Interviewer: The target is the ribonuclease VapC from Acidobacteriota, with this sequence: MKIVLDTNVLVAAMIARGVCADLFERVIADHELMLSPHILGEFERVMISKFKFDKARVERSLALFRRVGQIVMPEPLAEPVCRDRDDDAVLALAQSSGADCLVTGDDDLLILGSFRRIPIISPRTFLTFEPLHDAE

The starting design is a 94-residue minibinder: GRRREIREEFYDLQEEFFEDMIELLKDNKEDSDGQLTDEDLEMFRLALRILYLNDDDDYDDDDIDDFIEKLKNGEITYDRAVELLEEFRERGEQ

A model of the two together, with the target as the first chain:
């Protein structure tokens, strides 16, 4: 499957053991991680500017993401959907990449339930969800 | 193989980041004798949000706001708050 992980799921996976780390490992092992320059830029901003982590270590994590994920340059949404433009950028990635699901902890995205037939689910729901196998 | 190497690199980075986060929070303690800055509180808020997202428990922003308020008013000492964050890592290991 093609999976989009929201920026905070990527941050949570990289900082601590738990649900997000387990789901990240499953996605890179059994699925396709879809990424964009916007999500990587937001990840970098959170890690460096908010957490004050060492820049070289953050660059190592970005290099890892680029090696395990597929970088897509999405078209912007035709009109705003969410209050937050960063959330709209995540939806744009999900749409443009042909994602099978979007995994997020953000209530503003979760309340949508789906976007353009793409399910929007929590990390916990993903781990209990049996991934649809692409048998084509 | 390559998947094992990627997995090892991921968990090495993760441990380094978690240790760095705790060390940065402890450094704030050494600089903050009883008065936390807005930046200190924002870093704690982000750390709590990240750890709650990783936890099996269903926490929300109200729980984070309650924790931050207790930290501001001294109901929880800064040292105790850092210890609680370290305890979240231990729970995630199980």
């Amino acid at each position: 499957m093609k999976i989009v992980l929201d920026t905070n799921v990527l941050v949570a996976a990289m900082i601590a053991r738990g649900v997000c780390a387990d789901l990240f490992e499953r996605v890179i092992a059994d699925h396709e991680l879809m990424l964009s320059p916007h999500i990587l830029g937001e990840f970098e901003r959170v890690m460096i500017s908010k957490f004050k982590f060492d820049k070289a270590r953050v660059e190592r994590s970005l290099a890892l993401f680029r090696r395990v994920g597929q970088i897509v340059m999405p078209e912007p949404l035709a009109e705003p959907v969410c209050r937050d433009r960063d959330d709209d950028a995540v939806l744009a990635l999900a749409q443009s990449s042909g994602a099978d699901c979007l995994v997020t902890g953000d209530d503003d995205l979760l309340i949508l339930g789906s976007f353009r037939r793409i399910p929007i689910i929590s990390p916990r729901t993903f781990l209990t969800f049996e991934p649809l196998h692409d048998a084509e | 193989g390559r998947r094992r190497e990627i997995r090892e690199e991921f968990y090495d980075l993760q441990e380094e980041f978690f240790e760095d986060m705790i060390e940065l929070l402890k450094d704030n303690k050494e600089d903050s004798d009883g008065q936390l800055t807005d930046e200190d509180l924002e870093m704690f808020r982000l750390a709590l949000r990240i750890l709650y997202l990783n936890d099996d428990d269903d926490y929300d922003d109200d729980d984070i706001d309650d924790f931050i308020e207790k930290l501001k008013n001294g109901e929880i000492t800064y040292d105790r708050a850092v210890e609680l964050l370290e305890e979240f890592r231990e729970r995630g290991e199980q």

Where do they meet?

Designer: The binder's first helix crosses a hydrophobic patch around target Met14, Ile15 and Phe53, edged by charged residues such as Glu25 and Arg57. Its second helix runs past target Phe51 and Ala12 and ends beside the stretch from Ala16 to Cys20, while the following binder loop reaches target Arg124. All the structures and binding effects here are computer predictions, not measurements.

Interviewer: What happens when the binder takes two substitutions, Phe17 to Asn and Asp56 to Pro?

Designer: The pair is predicted to be beneficial, and this design becomes the incumbent, the best so far and the base for further changes. In the first helix, Asn17 gives up the ring's packing against target Met47 and Val58 but hydrogen-bonds to target Ser61 and the Met14 backbone. In the loop, Pro56 keeps the backbone hydrogen bond to target Arg124 and adds packing against Val19. Either the new polar bonds or a stiffer loop could be responsible.

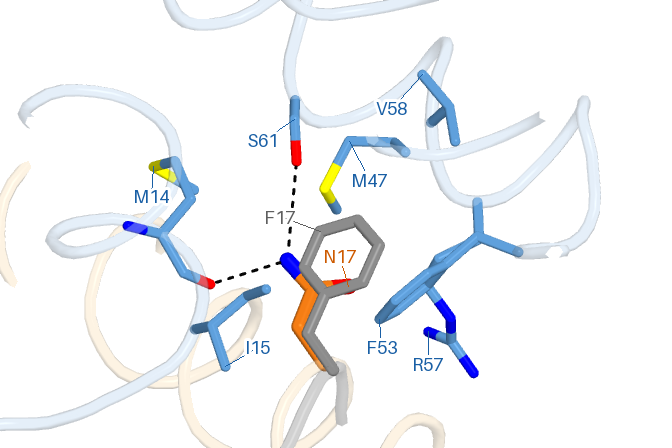
Phe17 to Asn near target Met14, Ile15 and Ser61, with the old side chain gray, the new one orange and target residues blue. Throughout, dashed lines are the polar contacts of just the one model drawn; the text follows the consensus of the predictions, so the two can differ.

Interviewer: And Arg89 to Phe, in the fourth helix?

Designer: That is predicted to be neutral, so the incumbent stays. Arg89 sits near the like charge of target Arg17, whereas phenylalanine removes that pairing and rests against target Ala16. It sounds favorable, but the repulsion may cost little to begin with.

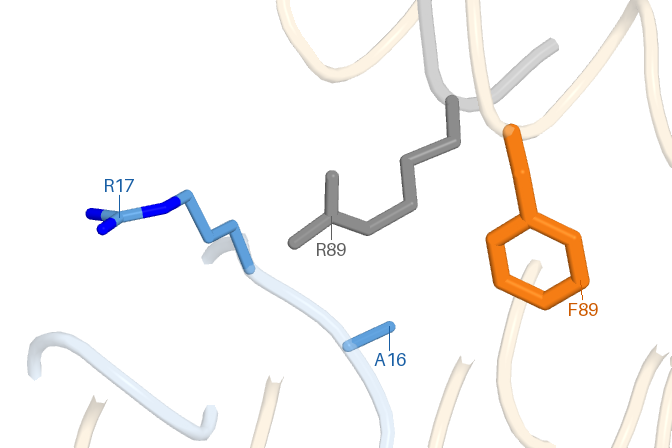
Arg89 to Phe beside target Ala16 and Arg17.

Interviewer: How about Asp20 to Pro with Leu51 to Ile?

Designer: The modelled interaction gets weaker. Position 20 still touches target Phe53 but loses its salt bridge to Arg57, while position 51 only grazes target Ala16 with either side chain. Proline lacks the amide hydrogen a helix needs, so I suspect strain in the first helix, though the pairing leaves that unproven.

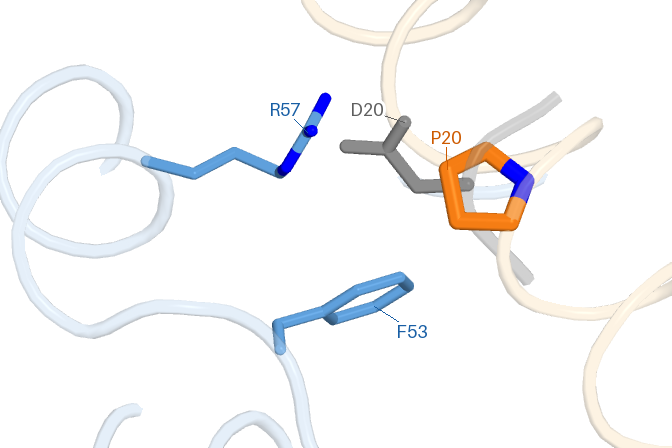
Asp20 to Pro beside target Phe53 and Arg57.

Interviewer: What does Asn54 to Pro do at the end of the second helix?

Designer: It is predicted to be deleterious. Asn54 hydrogen-bonds to the target backbone at Ala12, Ala16, Val19, Cys20 and Ala21, and its own backbone pairs with Val19. Proline keeps none of those bonds and merely packs against Val19. An asparagine amide can both donate and accept hydrogen bonds, which probably suits this run of exposed backbone.

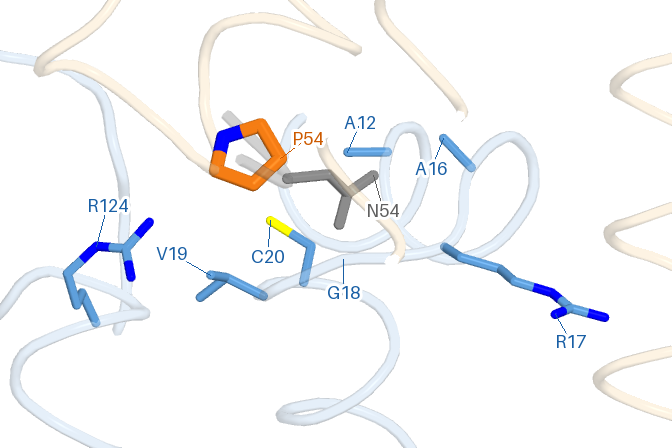
Asn54 to Pro near target Ala12 and the stretch from Ala16 to Cys20.

Interviewer: Take Ile50 to Tyr, in the same helix.

Designer: The modelled interaction is about unchanged, and isoleucine stays. It packs against target Val11, Ala12, Ile15 and Phe51. Tyrosine keeps all of these and also reaches Asn8 and Val46, so the pocket seems to accept a larger ring without rewarding it.

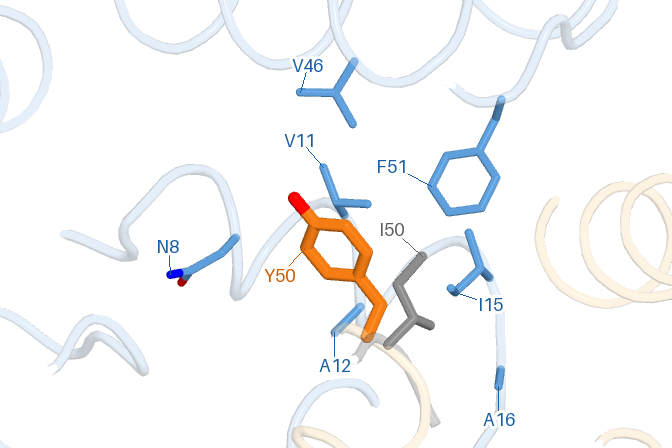
Ile50 to Tyr among target Val11, Ala12, Ile15 and Phe51.

Interviewer: And Ala47 to Leu, a turn earlier?

Designer: The prediction is deleterious. Both side chains touch target Phe51, so leucine finds no new partner. Meanwhile binder Asn17 loses its packing on target Ile15, and binder Leu24 loses target Phe53. The added bulk may nudge the first helix out of place.

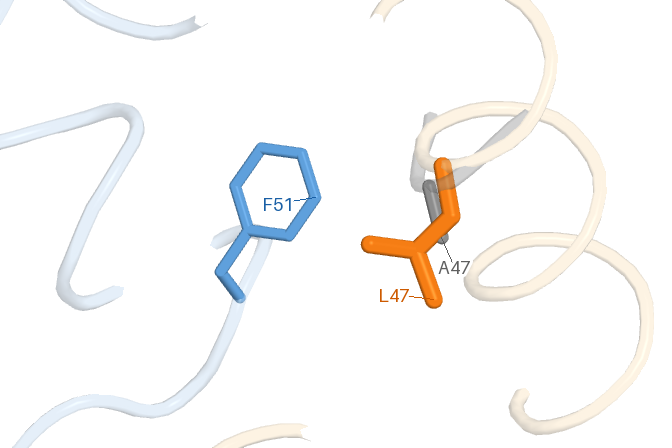
Ala47 to Leu beside target Phe51.

Interviewer: What about Gly92 to Leu, near the binder's C-terminus?

Designer: Here the modelled interaction gets stronger, and this design is the new incumbent. Glycine has no persistent target contact, and leucine only brushes target Arg17. Elsewhere, binder Leu53 gains packing against target Asn8 and Ala12. The direct contact explains little, but leucine favors a helix more than glycine does and may steady the fourth helix.

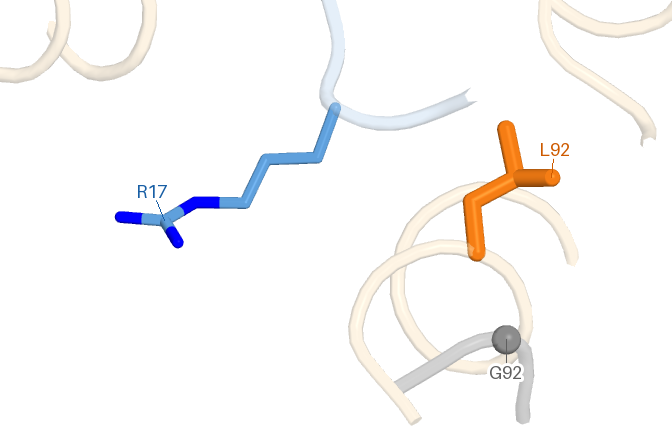
Gly92 to Leu near target Arg17.

Interviewer: Back in the loop, how does Asp57 to Glu fare?

Designer: It comes out neutral in the prediction and is not kept. Either residue hydrogen-bonds to target Arg124 through its backbone, which is probably why a longer side chain of the same charge matters little.

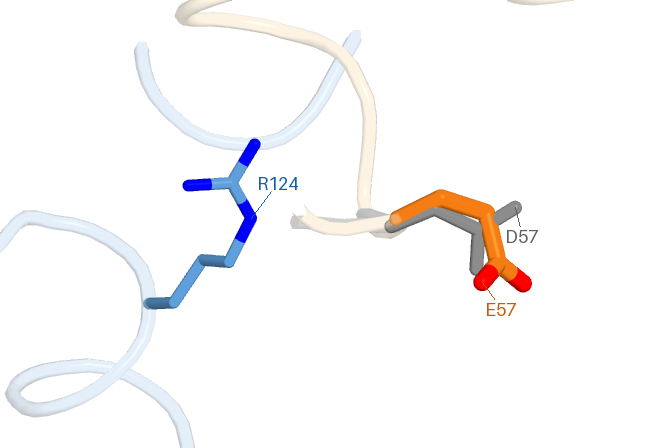
Asp57 to Glu beside target Arg124.

Interviewer: Now Met43 to Thr together with Arg49 to Tyr, both in the second helix.

Designer: Together they are predicted to be neutral, leaving the incumbent in place. Thr43 keeps methionine's packing on target Phe51 and adds a hydrogen bond to the Lys50 backbone. Arg49 has no lasting partner, while Tyr49 meets target Asn8 and bonds to the backbone of Gly105 and Asp106. Binder Asn17 loses target Ile15, however, and new hydrogen bonds may only replace those made with water.

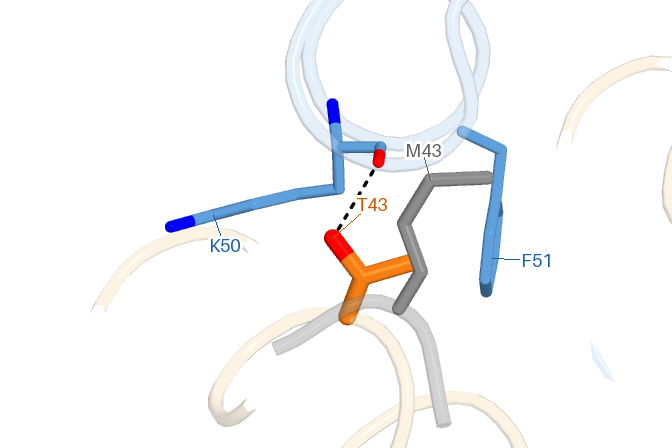
Met43 to Thr beside target Lys50 and Phe51.

Interviewer: What of Phe10 to Leu with Asn54 to Trp?

Designer: The modelled interaction gets much weaker. Leu10 keeps target Met14 and Phe24 and touches Glu25, but lacks the ring's contacts with Ala13, Ala21 and Leu64. Trp54 loses all of asparagine's hydrogen bonds and rests only on target Gly18. Binder Tyr11 also parts from target Glu25. The proline result makes position 54 a likely cause, though the smaller residue at 10 may contribute.

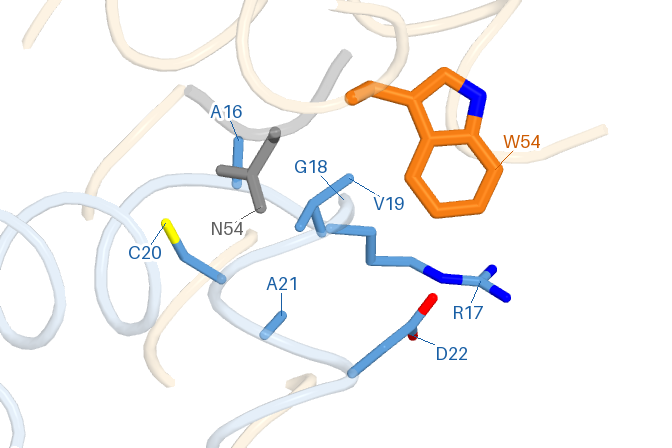
Asn54 to Trp beside the target stretch from Ala16 to Asp22.

Interviewer: And Arg7 to Trp with Leu92 to Ile?

Designer: This combination is predicted to be deleterious. In the first helix, Trp7 spreads over target Glu25, Ile28 and Ala29 but forfeits arginine's salt bridge to Glu25. Ile92 only skims target Arg17 and Gly18, much as leucine skims Arg17. The lost charge pair is a plausible cause, but isoleucine is also a poorer helix former.

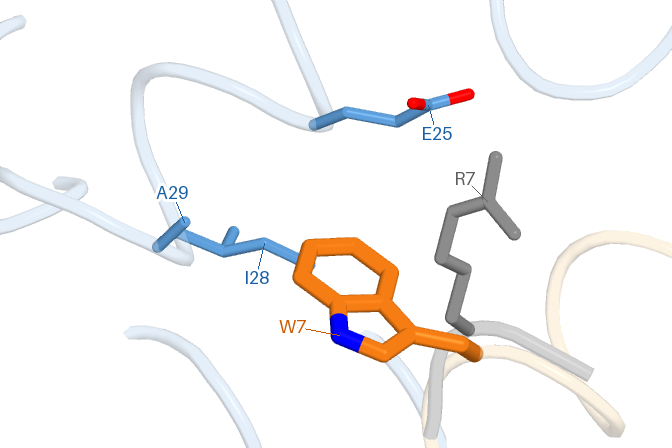
Arg7 to Trp near target Glu25, Ile28 and Ala29.

Interviewer: How do Asp20 to Ala and Leu53 to Met compare with the incumbent?

Designer: They leave the modelled interaction about level and are not adopted. Ala20 packs against target Phe53 and Arg57 without the salt bridge. Met53, in the second helix, keeps leucine's contacts with target Asn8, Ala12 and Cys20 and adds Val9. Unless the effects cancel, that salt bridge is dispensable, which fits helix strain as the trouble with proline at 20.

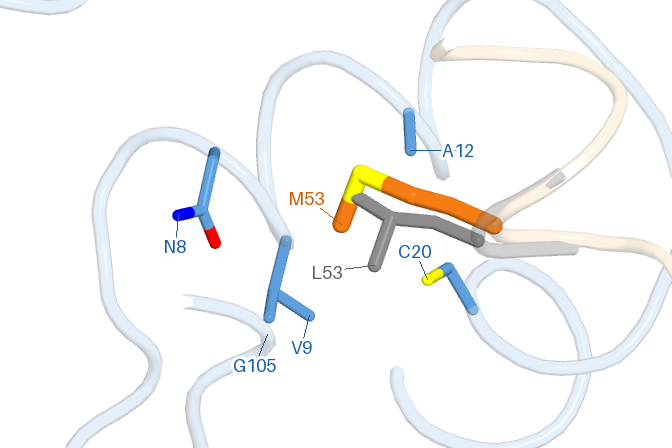
Leu53 to Met among target Asn8, Val9, Ala12 and Cys20.

Interviewer: Consider Leu24 to Phe with Tyr52 to Phe.

Designer: The predicted effect is deleterious. In the first helix, Leu24 lies against target Lys52 and Phe53, whereas Phe24 keeps only Lys52. Binder position 52 retains its backbone bond to target Arg124, but binder Asn17 loses its bond to target Ser61. The ring may fit poorly at 24, although the missing hydroxyl at 52 could matter too.

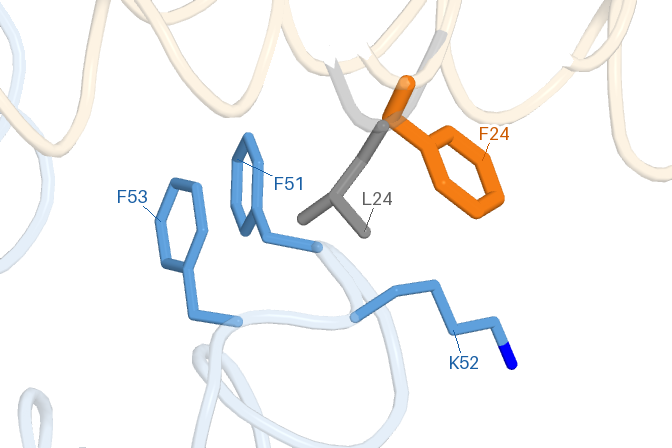
Leu24 to Phe near target Phe51, Lys52 and Phe53.

Interviewer: What happens with Leu46 to Lys and Asn54 to Val?

Designer: They are predicted to be strongly deleterious. Lys46, in the second helix, preserves packing on target Lys50 and Phe51 and adds a bond to the Lys50 backbone. Val54 keeps the backbone pairing with target Val19 and touches Arg17 and Gly18, but its side chain cannot hydrogen-bond. That loss is shared with proline and tryptophan and is the likelier cause, though Lys46 also brings positive charge near a target lysine.

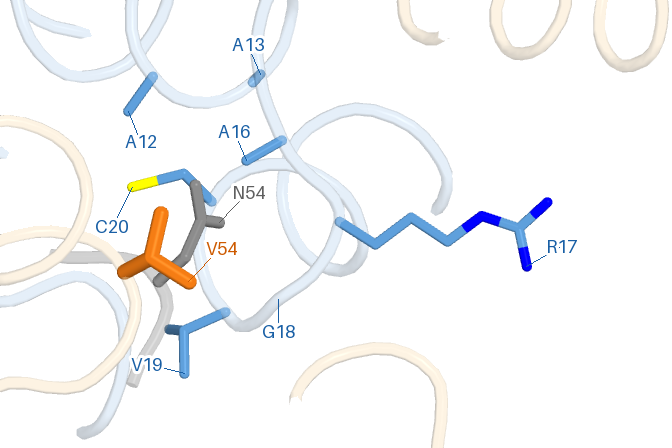
Asn54 to Val near target Ala12, Arg17, Gly18 and Val19.

Interviewer: And Arg7 to Thr with Ala47 to Tyr?

Designer: The modelled interaction weakens. Thr7 touches target Glu25 but forms no salt bridge. Tyr47 presses on target Phe51 more than alanine does, while binder Phe18 and Met21 both lose target Ile15. This echoes both the lost charge pair with Trp7 and the apparent crowding with Leu47, so either substitution could be responsible.

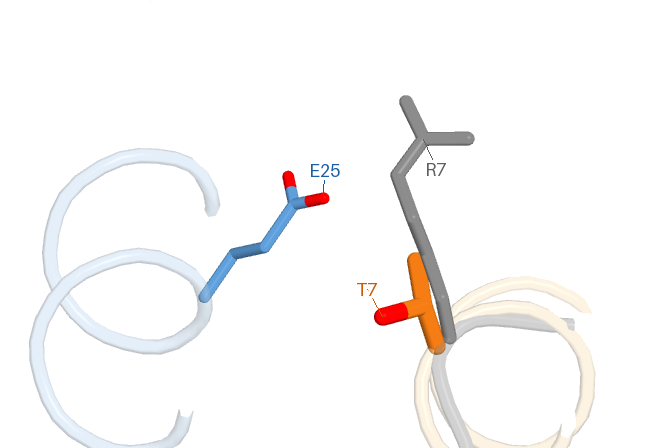
Arg7 to Thr beside target Glu25.

Interviewer: What about Ile50 to Arg?

Designer: The modelled interaction becomes far weaker. Arginine abandons the pocket formed by target Val11, Ala12, Ile15 and Phe51 and lies against Ala16 and the like-charged Arg17. Binder Asn17 and Phe18 lose target Ile15 as well. Since tyrosine is tolerated, the likely problem is putting a charge into a hydrophobic site.

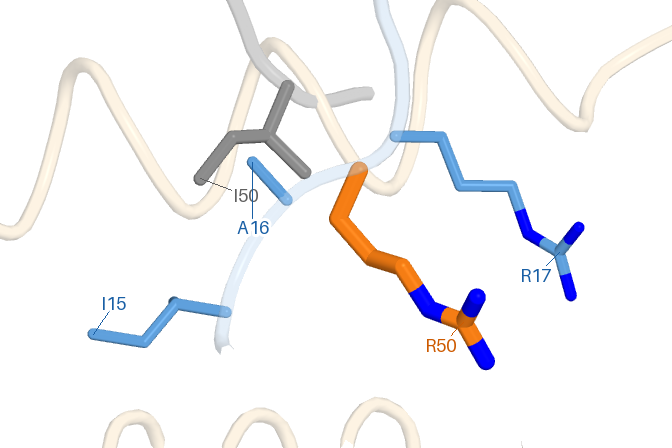
Ile50 to Arg near target Ile15, Ala16 and Arg17, with the old binder superimposed on the new pose.

Interviewer: And Asp55 to Arg, in the loop?

Designer: That substitution is predicted to be deleterious. Asp55 bonds through its backbone to target Arg124, while Arg55 holds no steady contact. Binder Pro56 loses its bond to Arg124 too, although binder Asp57 gains a salt bridge there. A positive charge near the target's arginine may rearrange the loop.

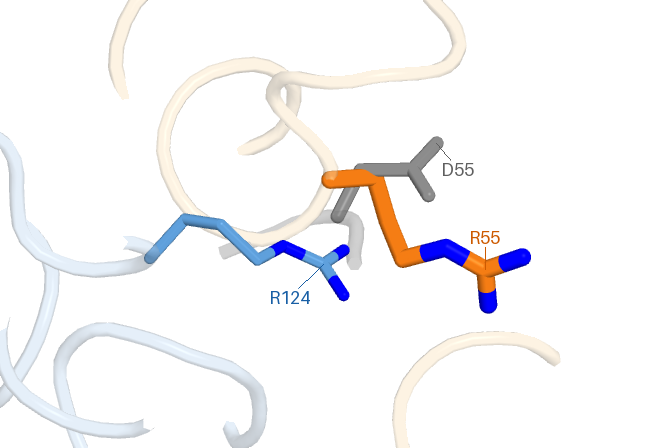
Asp55 to Arg near target Arg124.

Interviewer: How does Gln14 to Val with Asp20 to Glu turn out?

Designer: The prediction is neutral, so the incumbent stands. Glu20 preserves the salt bridge to target Arg57 and the packing on Phe53. Val14, also in the first helix, still touches target Met14 and Ala16 but drops glutamine's bonds to the backbone of Ala13, Ala16 and Arg17. The contacts do not explain why that costs so little.

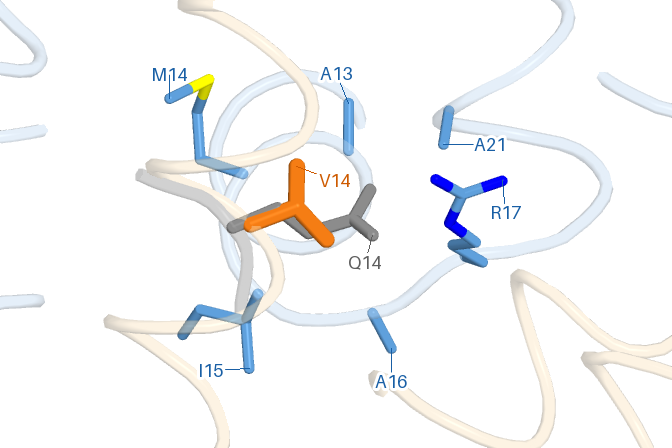
Gln14 to Val near target Ala13, Met14, Ala16 and Arg17.

Interviewer: Which design is best overall?

Designer: It carries Phe17 to Asn, Asp56 to Pro and Gly92 to Leu. Its modelled interaction is much stronger than the starting design's, and its interface is predicted with confidence. The sequence is: GRRREIREEFYDLQEENFEDMIELLKDNKEDSDGQLTDEDLEMFRLALRILYLNDPDDYDDDDIDDFIEKLKNGEITYDRAVELLEEFRERLEQ

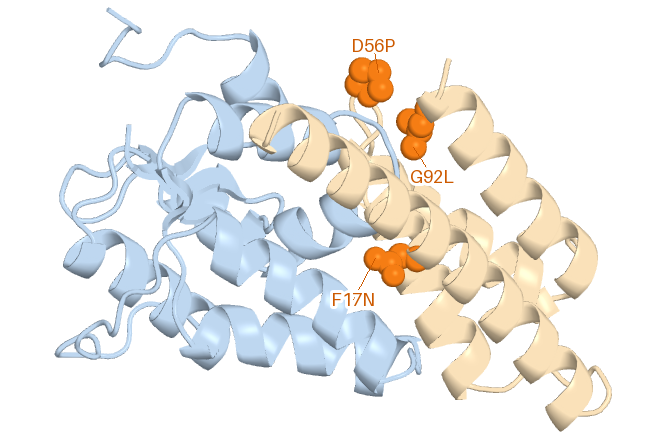
The whole final complex, with the target pale blue, the binder pale orange and side chains that differ from the start as orange spheres.

Interviewer: So what does this target want from a binder?

Designer: The predictions most clearly favor asparagine at binder position 54, bonding to the target backbone around Ala16 to Ala21, and an uncharged, largely hydrophobic residue at 50, against target Ile15 and Phe51. They also favor a small alanine at 47, Asp55 in the loop facing target Arg124, and leucine over glycine at 92. Asn17 and Pro56 are favored as a pair. Arg7, Phe10 and Leu24 look worth keeping, though each is changed only alongside another residue.

They argue against positive charge at 50 or 55, bulk at 47, losing the amide at 54 and, less certainly, proline at 20. Extra contacts at 43, 49 or 89 bring no predicted gain.